Mutating an antibody Fv against the toxin Doc

The target was the bacterial toxin Doc: MRCVAWRSEWRKRAALDLPQRLRVVHKLQLDELGGQEGVRDEGLLDSALQRPRNQWAYAQADPAMMAAVYAHGIAKNHPFIDGNKRTAGVVCDTFLALNGFLVEASNNEWYEAVLGLAAGEVSDQQFAQWLRDHLVESAR

The starting Fv, with heavy and light chains each numbered sequentially, was: VH: EVKLLESGPGLVAPSESLSITCTISGFELTHYRVSWIRQPPGKGLEWLGVIWPNGDTYFNSLFKSRLSITRDNSKSQVFLEMDSLQTDDTAMYYCAKGRIYNPGQYWGQGTSVTVSS VL: EIVMTQSPKFMSTSIGDRVNITCKATQNVNNYVTWYQQKPGQSPQALIFLATRRHTGVPARFTGSGSGTDFTLTINNVKSEDLADYFCLQHFDAQLTFGSGTKLEIK

Backbone model:
């Protein structure tokens, strides 16, 4: 889907695929890096995943802002027992990848951006702006 | 450092075709869109079209029937083809590197094309 | 097609002045507006993206404002090197359109 004129179809696909992909990615991170897997609160997870859909309804949403709201929801709501900060970064990347985008940044830059969001030092609007400065298209 | 360089024929006879190559260095073409823009002498900028990393293209509807844009990521090149040139196609032709939120981050120096008998 | 109506077409100003250049879109383009500077004999250079964000290296005296349909490029404390043509561009849809341009002259 094209970013300059977002089509409504990507919103439907991202919303349907993301919850299942997120659970898989969360488990893979824990298998590699450790921690207790599982969802601590299904209601908080559902809330975090619904926020970007609500944001889109206000016609101000773009791919970066939606990715930021997903990441912020996971980082703030803590729906998983462990790995919420890492999962916030991965949900951001996963949403963007489903929509044909990549974040062009070094691993350290990416880590610091996600950490700032998770620590509450950077708002989701500020994180979205950081994404807009670093977003490129995938050559799929 | 990022560089784009247009290379074209300079002079084209009316009704013939134009072919311009944009050669890119200082970044990986694979992840960036490349736009083509022209500027007739003493006039403003006219967007012609864009090619995305995945090869998808969009063209200015006024020129769509005459334009083709292709890319070769391995050669770091993007190509503009325009058919059936007329004298009012005389212009400076530019390529520009862009991203989703900034479609013209860096521009080439342009190549002059004159359409004349 | 979204038309960007840019004004003024010409402006003559003095060093130190404040200059406003406007673009008006025929429909909502959110904040998908970029501004370019083209100095004599040069290709265009990026100034502002997303209506308000300065490109790397652009002096703070250049500011962009607006959203929706009305956009302004402001040059505070004009300097002699600001002699150029200025263009807005919308990229809200796939049919990108430039404003007609503003020629800024320094007295």
């Amino acid at each position: 889907m094209r970013c300059v004129a977002w089509r409504s179809e990507w919103r439907k696909r991202a919303a349907l695929d993301l919850p299942q992909r997120l659970r898989v990615v969360h488990k893979l991170q824990l298998d590699e890096l450790g921690g207790q897997e599982g969802v601590r609160d299904e209601g908080l997870l559902d809330s975090a995943l619904q926020r970007p859909r609500n944001q889109w309804a206000y016609a101000q949403a773009d791919p970066a802002m939606m990715a930021a709201v997903y990441a912020h929801g996971i980082a703030k709501n803590h729906p998983f027992i462990d790995g919420n900060k890492r999962t916030a970064g991965v949900v951001c990347d996963t949403f963007l990848a489903l929509n044909g985008f990549l974040v062009e940044a070094s691993n350290n830059e990416w880590y610091e951006a996600v950490l700032g969001l998770a620590a509450g030092e950077v708002s989701d609007q500020q994180f979205a702006q950081w994404l807009r400065d670093h977003l490129v298209e995938s050559a799929r | 450092e990022v560089k784009l360089l247009e290379s074209g024929p300079g002079l084209v006879a009316p009704s013939e075709s134009l072919s311009i190559t944009c050669t890119i260095s200082g970044f990986e073409l694979t992840h960036y869109r490349v736009s083509w823009i022209r500027q007739p002498p003493g006039k403003g900028l006219e967007w012609l079209g864009v090619i995305w990393p995945n090869g998808d293209t969009y063209f200015n509807s006024l020129f769509k029937s005459r334009l083709s844009i292709t890319r070769d990521n391995s050669k770091s090149q993007v190509f503009l083809e325009m058919d059936s040139l007329q004298t009012d196609d005389t212009a400076m032709y530019y390529c520009a590197k862009g991203r989703i939120y900034n479609p013209g981050q860096y521009w080439g120096q342009g190549t002059s094309v004159t359409v004349s008998s | 097609e979204i038309v960007m109506t840019q004004s003024p077409k010409f402006m003559s100003t003095s060093i130190g002045d404040r200059v406003n250049i406007t673009c008006k879109a025929t429909q909502n383009v959110n904040n998908y507006v970029t501004w370019y500077q083209q100095k004599p004999g040069q290709s265009p250079q990026a100034l502002i993206f997303l209506a308000t964000r300065r490109h790397t290296g652009v002096p703070a005296r250049f500011t962009g404002s607006g959203s929706g349909t009305d956009f302004t490029l402001t040059i505070n404390n004009v300097k002699s090197e600001d002699l150029a043509d200025y263009f807005c561009l919308q990229h809200f849809d796939a049919q990108l359109t430039f404003g007609s341009g503003t020629k800024l002259e320094i007295k």

All structures and binding outcomes here were computed, and none was measured.

Heavy N54Y + heavy Y101D loosened the predicted hold on Doc relative to the starting design, our first reference. In CDR-H2, Asn54 had only grazed the target, whereas Tyr101 in CDR-H3 had packed on Doc's Asp62, Ala64 and Arg132 and hydrogen-bonded to Asp62. The mutant could not be placed reliably. Swapping that ring for a negative charge beside Asp62 was a plausible cause.

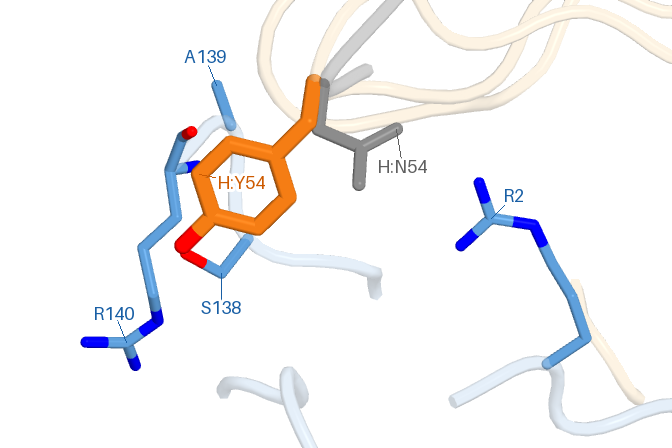
Heavy N54Y is overlaid on the reference pose near Doc's Arg2 and Ser138 to Arg140, with the old side chain gray, the new one orange and the target blue. Throughout, dashed lines are the polar contacts of just the one model drawn; the text goes by what most predictions agree on, which may be fewer bonds.

For heavy Y58A + light Y32N, predicted affinity declined from the reference. Heavy Tyr58 had rested on Doc's Arg2, and light Tyr32 had brushed Val4 and Asp62. Both mutations removed aromatic surface, but no dependable structure emerged to show which mattered.

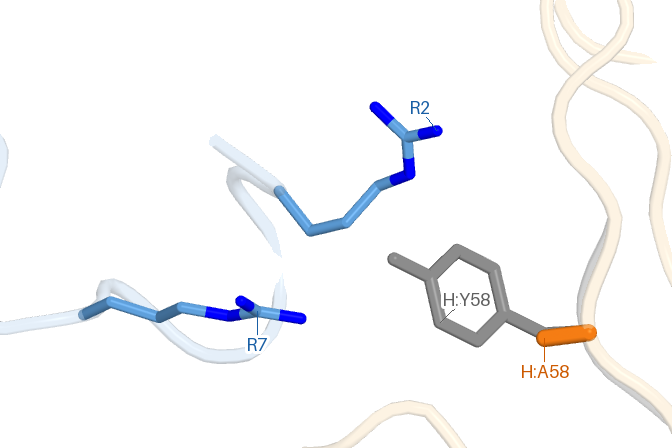
Heavy Y58A is overlaid on the reference pose beside Doc's Arg2 and Arg7.

Heavy Y58D + light F92V produced looser modelled binding than the reference. Aspartate might have paired with Doc's Arg2, and light Phe92 in CDR-L3 had only skimmed Val4. With the mutant's placement uncertain, those contacts left the loss unexplained.

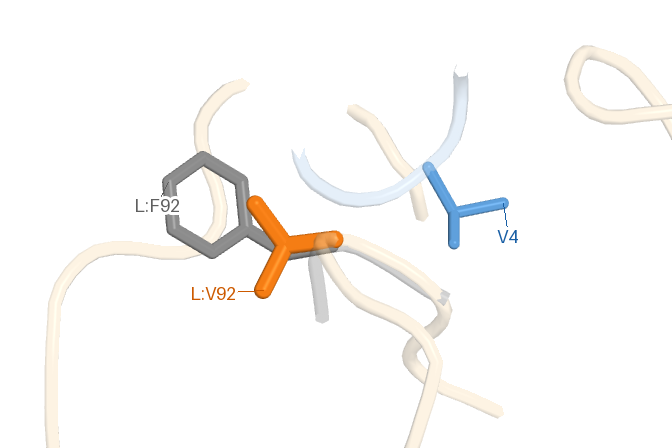
Light F92V is overlaid on the reference pose near Doc's Val4.

The computed outcome for heavy Y58W + light N30T was a loss against the reference. Tryptophan offered Doc's Arg2 a larger ring, while light Asn30 had no lasting contact to give up. Keeping an aromatic at heavy 58 was not enough here, and the complex was again unresolved.

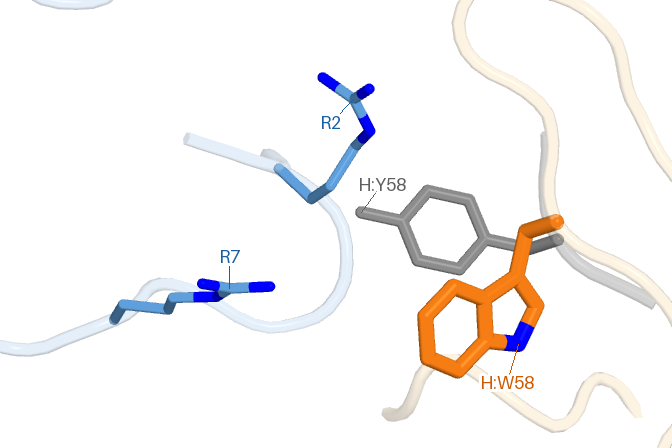
Heavy Y58W is overlaid on the reference pose beside Doc's Arg2 and Arg7.

Predicted binding by heavy Y32L + light H91M trailed the reference. Heavy Tyr32 in CDR-H1 had hydrogen-bonded to Doc's Glu104 and packed against it and Val136, while light His91 had hardly reached Val4. Leucine cannot make that bond, which may explain why the model found no convincing fit.

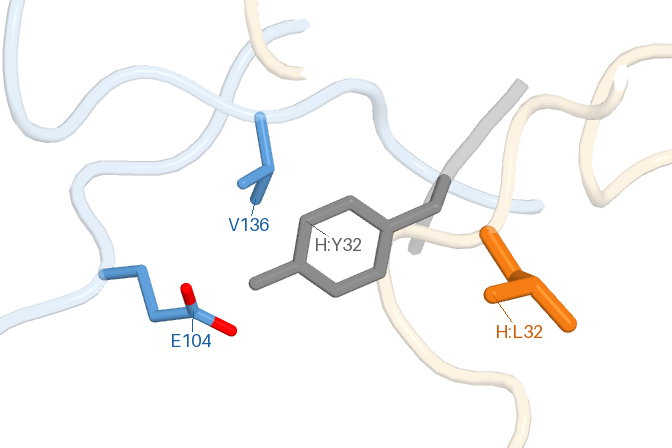
Heavy Y32L is overlaid on the reference pose beside Doc's Glu104 and Val136.

Heavy P53F + heavy D56G left the predicted grip looser than the reference's. Pro53 had lain against Doc's Glu137 and Ala139, and Asp56 had formed a salt bridge with Arg2. Removing a rigid proline and adding a flexible glycine may have unsettled CDR-H2, though no trustworthy structure confirmed it.

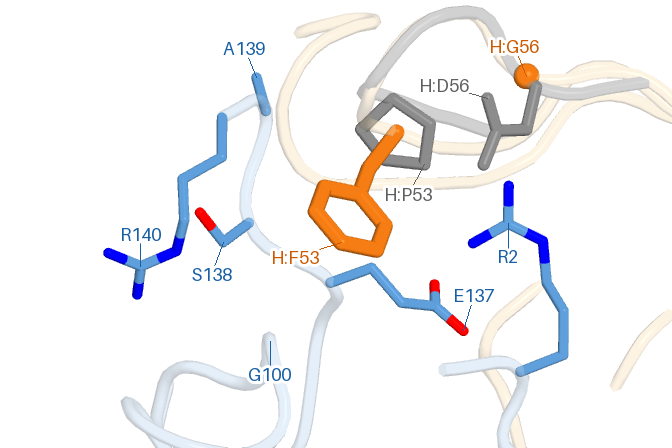
Heavy P53F + heavy D56G is overlaid on the reference pose near Doc's Arg2, Glu137 and Ala139.

With heavy Y32R + light F92Y, expected affinity fell below the reference. Arginine could in principle have paired with Doc's Glu104, but it sacrificed the ring that lay on Val136. The light mutation added a hydroxyl near Val4. The resulting arrangement was too uncertain to interpret.

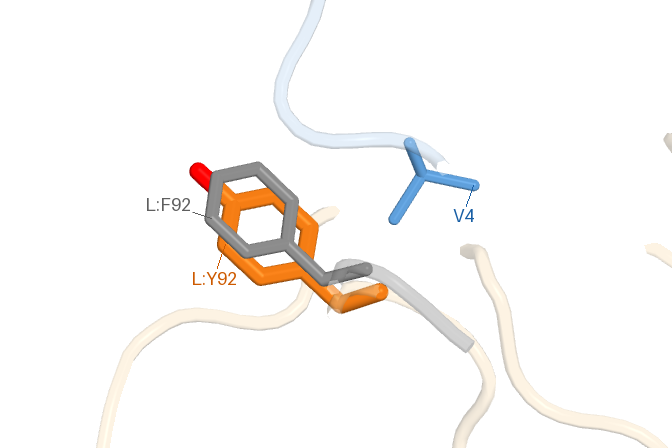
Light F92Y is shown near Doc's Val4.

Heavy I100L + light Y32F produced far tighter predicted binding and became the reference. In CDR-H3, Ile100 had packed only on Doc's Phe101. Leucine also reached Trp6 and Pro63, and its backbone hydrogen-bonded to Glu137. Light Phe32 packed on Trp6 too, where tyrosine had scarcely met the target. Heavy Trp52 gained a bond to Glu137, and heavy Arg99 moved its bond from the backbone of Asp133 to that of Arg132. Burying Doc's Trp6 probably helped, although neither mutation could be credited alone.

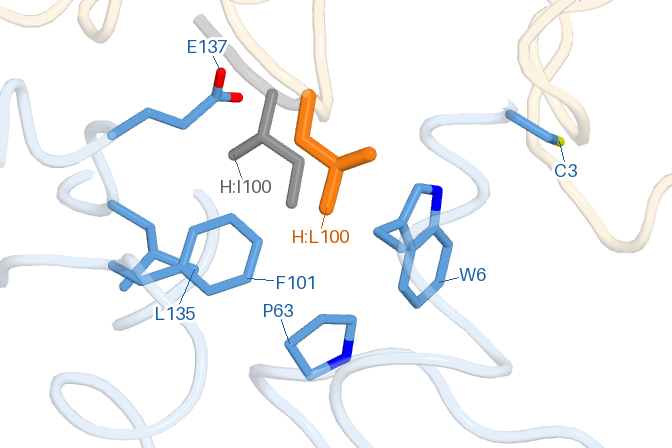
Heavy I100L is shown among Doc's Trp6, Pro63, Phe101 and Glu137.

The modelled outcome for heavy R33Y + light F92D was a large loss against this new reference. Heavy Arg33 had formed a salt bridge with Doc's Glu137, which neutral tyrosine could not replace. Light Phe92 had by now settled against Arg7. Without a credible structure, we could not see what aspartate did there.

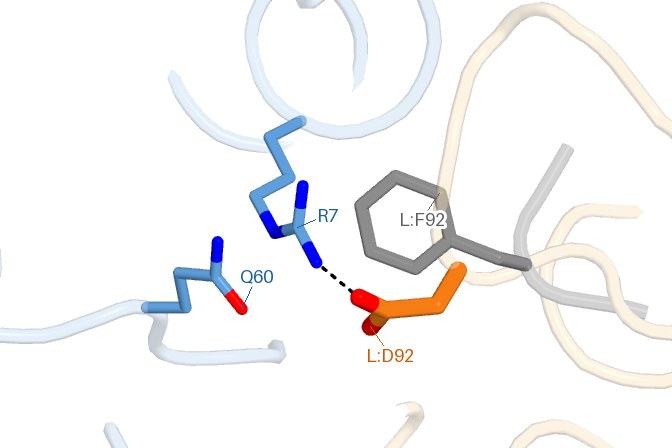
Light F92D is shown near Doc's Arg7 and Gln60.

Predicted binding by heavy R33Y + light R53L lagged far behind the reference. Besides giving up the bridge to Doc's Glu137, it removed light Arg53 in CDR-L2, which had bridged to Asp133 and hydrogen-bonded to Gln129. Losing these charged partners probably hurt, and the mutant had no well-defined position.

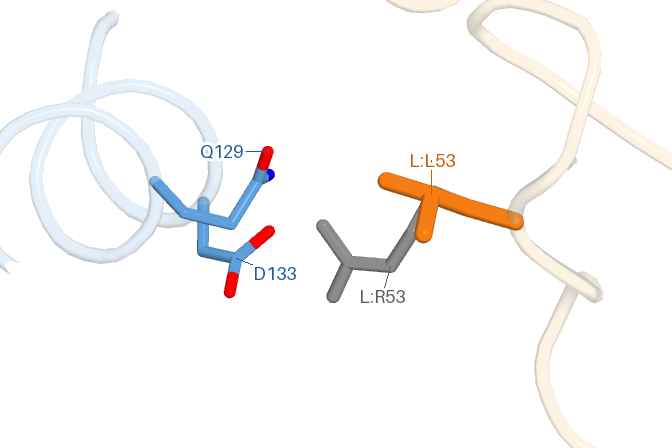
Light R53L is overlaid on the reference pose beside Doc's Gln129 and Asp133.

Light F92D + light Q95P tightened the predicted hold and became the reference. Where phenylalanine had simply leaned on Doc's Arg7, Asp92 formed a salt bridge with it and added backbone hydrogen bonding with Ser8. Position 95 made no stable contact before or after, though proline may have stiffened CDR-L3. Heavy Trp47 and Val50 also closed onto Doc's Trp6. In hindsight, the earlier loss with F92D probably owed more to R33Y.

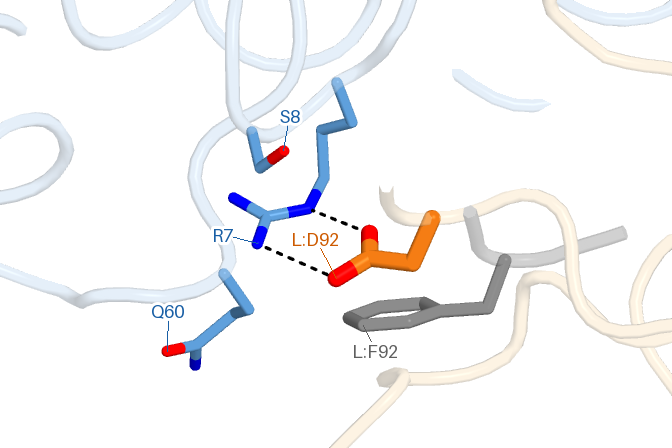
Light F92D is shown with Doc's Arg7, Ser8 and Gln60.

For heavy Y58D + heavy L100F, computed affinity improved on the reference, and this pair was carried forward. Phe100 kept leucine's contacts and extended to Doc's Val4 and Arg7, suggesting there had been room for a larger hydrophobic group. Tyr58 had been packing on Trp6, and aspartate hydrogen-bonded to it instead. Light Asn30 and Asp92 gained packing on Arg7, while heavy Trp52 left Val4. Y58D had earlier been part of a losing pair, so its partner or surroundings likely mattered.

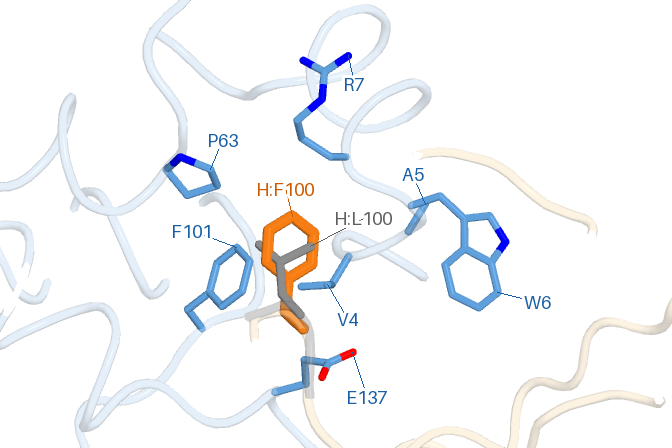
Heavy L100F is shown among Doc's Val4, Trp6, Arg7, Pro63 and Phe101.

Heavy R33Y + heavy D56T produced much looser predicted binding than the reference. The bridge to Doc's Glu137 vanished and the Fv shifted. Tyr33 met Trp10, and Thr56 bonded to Arg13, although Asp56 had no longer been engaging the target. These additions apparently could not offset heavy Tyr32 losing its packing on Glu104 and heavy Trp47 and Val50 leaving Trp6.

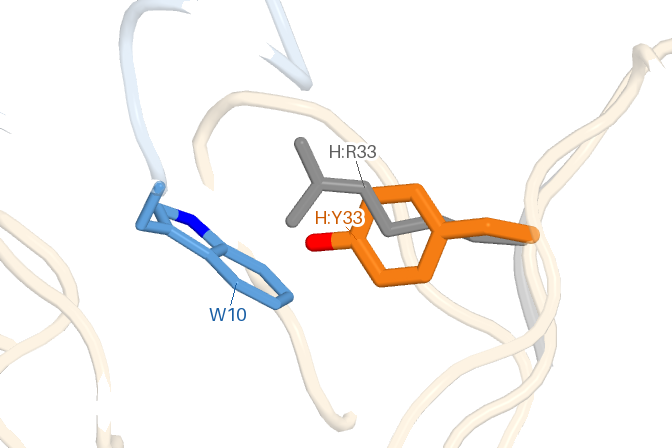
Heavy R33Y is shown near Doc's Trp10, with the reference overlaid on the mutant's pose.

The computed outcome for heavy R33Y + heavy F100L was a large loss against the reference. Tyr33 found no steady partner, and Leu100 lost the contacts with Doc's Val4, Arg7 and Glu137. The Fv moved, breaking the bonds from heavy Trp52 to Glu137 and heavy Asp58 to Trp6.

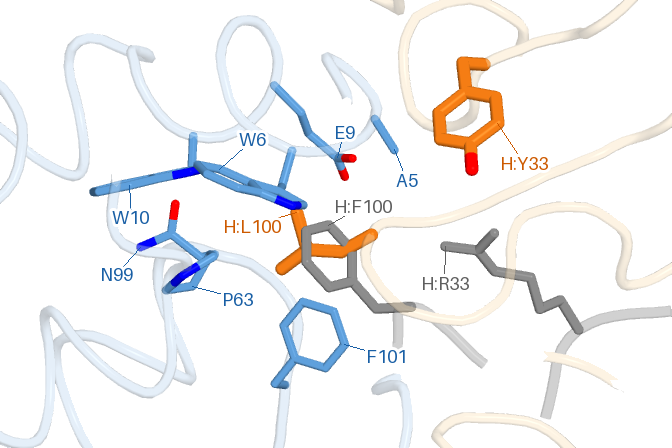
Heavy F100L + heavy R33Y is shown with Doc's Trp6, Trp10, Pro63 and Phe101.

Predicted binding by heavy D56T + heavy F100L fell short of the reference. Neither residue at 56 engaged Doc. Leu100 held Pro63, Phe101 and Glu137 but lost Val4, Trp6 and Arg7, so the smaller side chain was the likelier cause. Each mutation had fared worse alongside R33Y, which again implicated the missing arginine.

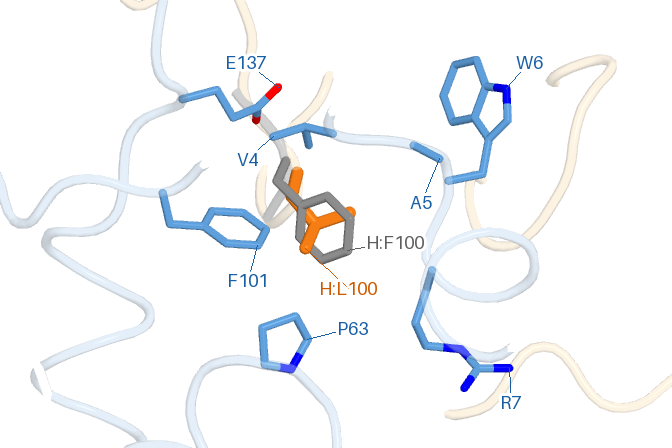
Heavy F100L is shown among Doc's Val4, Trp6, Arg7, Pro63 and Phe101.

Heavy Y32F + light H91K left the modelled hold far looser than the reference's. Phenylalanine lacked the hydroxyl for bonding to Doc's Glu104, while lysine put a charge where histidine had grazed Trp6. Either could have been costly, and no reliable structure distinguished them.

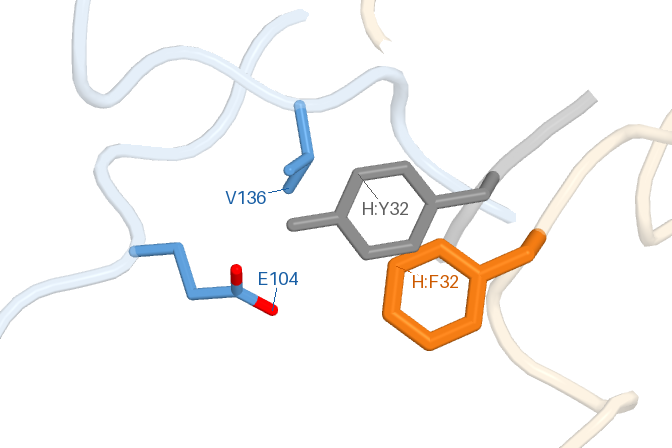
Heavy Y32F is overlaid on the reference pose beside Doc's Glu104 and Val136.

With heavy T57V + light D92K, predicted affinity dropped sharply from the reference. Heavy 57 stayed clear of Doc either way. Lys92 lost all of aspartate's contacts with Doc's Arg7 and Ser8, plausibly through repulsion from the arginine. The Fv shifted, and heavy Trp47 and Val50 came off Trp6.

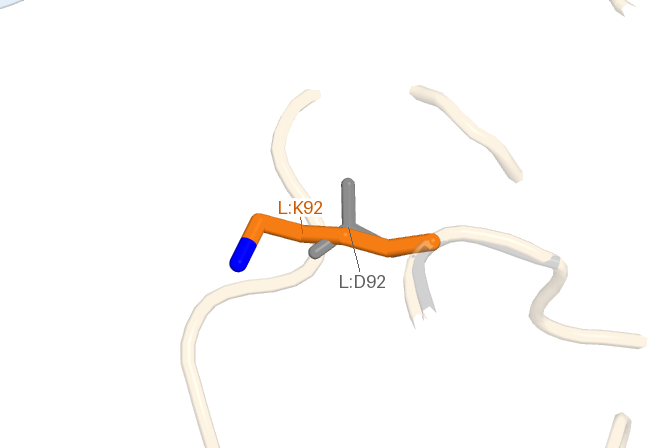
Light D92K is shown with the reference overlaid on the mutant's pose and no Doc residue near enough to draw.

The best design, predicted to bind far better than the start, carried heavy Y58D + I100F and light Y32F + F92D + Q95P: VH: EVKLLESGPGLVAPSESLSITCTISGFELTHYRVSWIRQPPGKGLEWLGVIWPNGDTDFNSLFKSRLSITRDNSKSQVFLEMDSLQTDDTAMYYCAKGRFYNPGQYWGQGTSVTVSS VL: EIVMTQSPKFMSTSIGDRVNITCKATQNVNNFVTWYQQKPGQSPQALIFLATRRHTGVPARFTGSGSGTDFTLTINNVKSEDLADYFCLQHDDAPLTFGSGTKLEIK

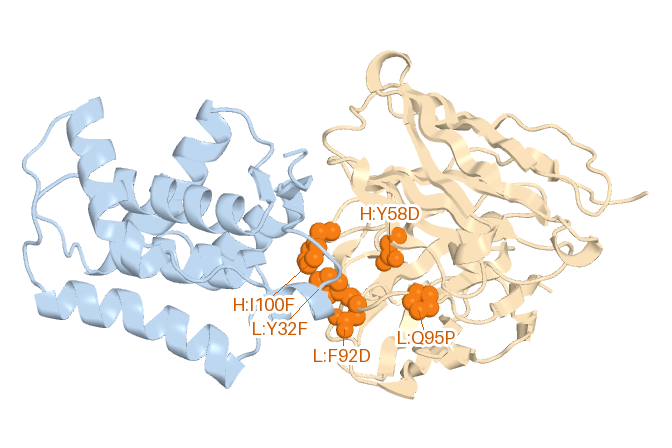
The final complex has Doc in pale blue, the Fv in pale orange and the mutated side chains as orange spheres.

So what did Doc want? The predictions favored a large hydrophobic residue at heavy 100, phenylalanine among those tried, reaching Doc's Trp6, Pro63 and Phe101. Heavy Trp47, Val50 and Trp52 helped enclose Trp6, with heavy Asp58 bonding to it and light Phe32 lying on neighboring Arg7. They also favored complementary charges: heavy Arg33 opposite Glu137, light Asp92 opposite Arg7, and light Arg53 opposite Asp133. Tyrosines at heavy 32 and 101 supplied both packing and hydrogen bonds, to Glu104 and Asp62 respectively.

Because mutations always came in pairs, these assignments remained inferences. The predictions argued most consistently against replacing heavy Arg33 with tyrosine or changing heavy Tyr32, and they also disfavored shrinking heavy Phe100 or placing a positive charge at light 92.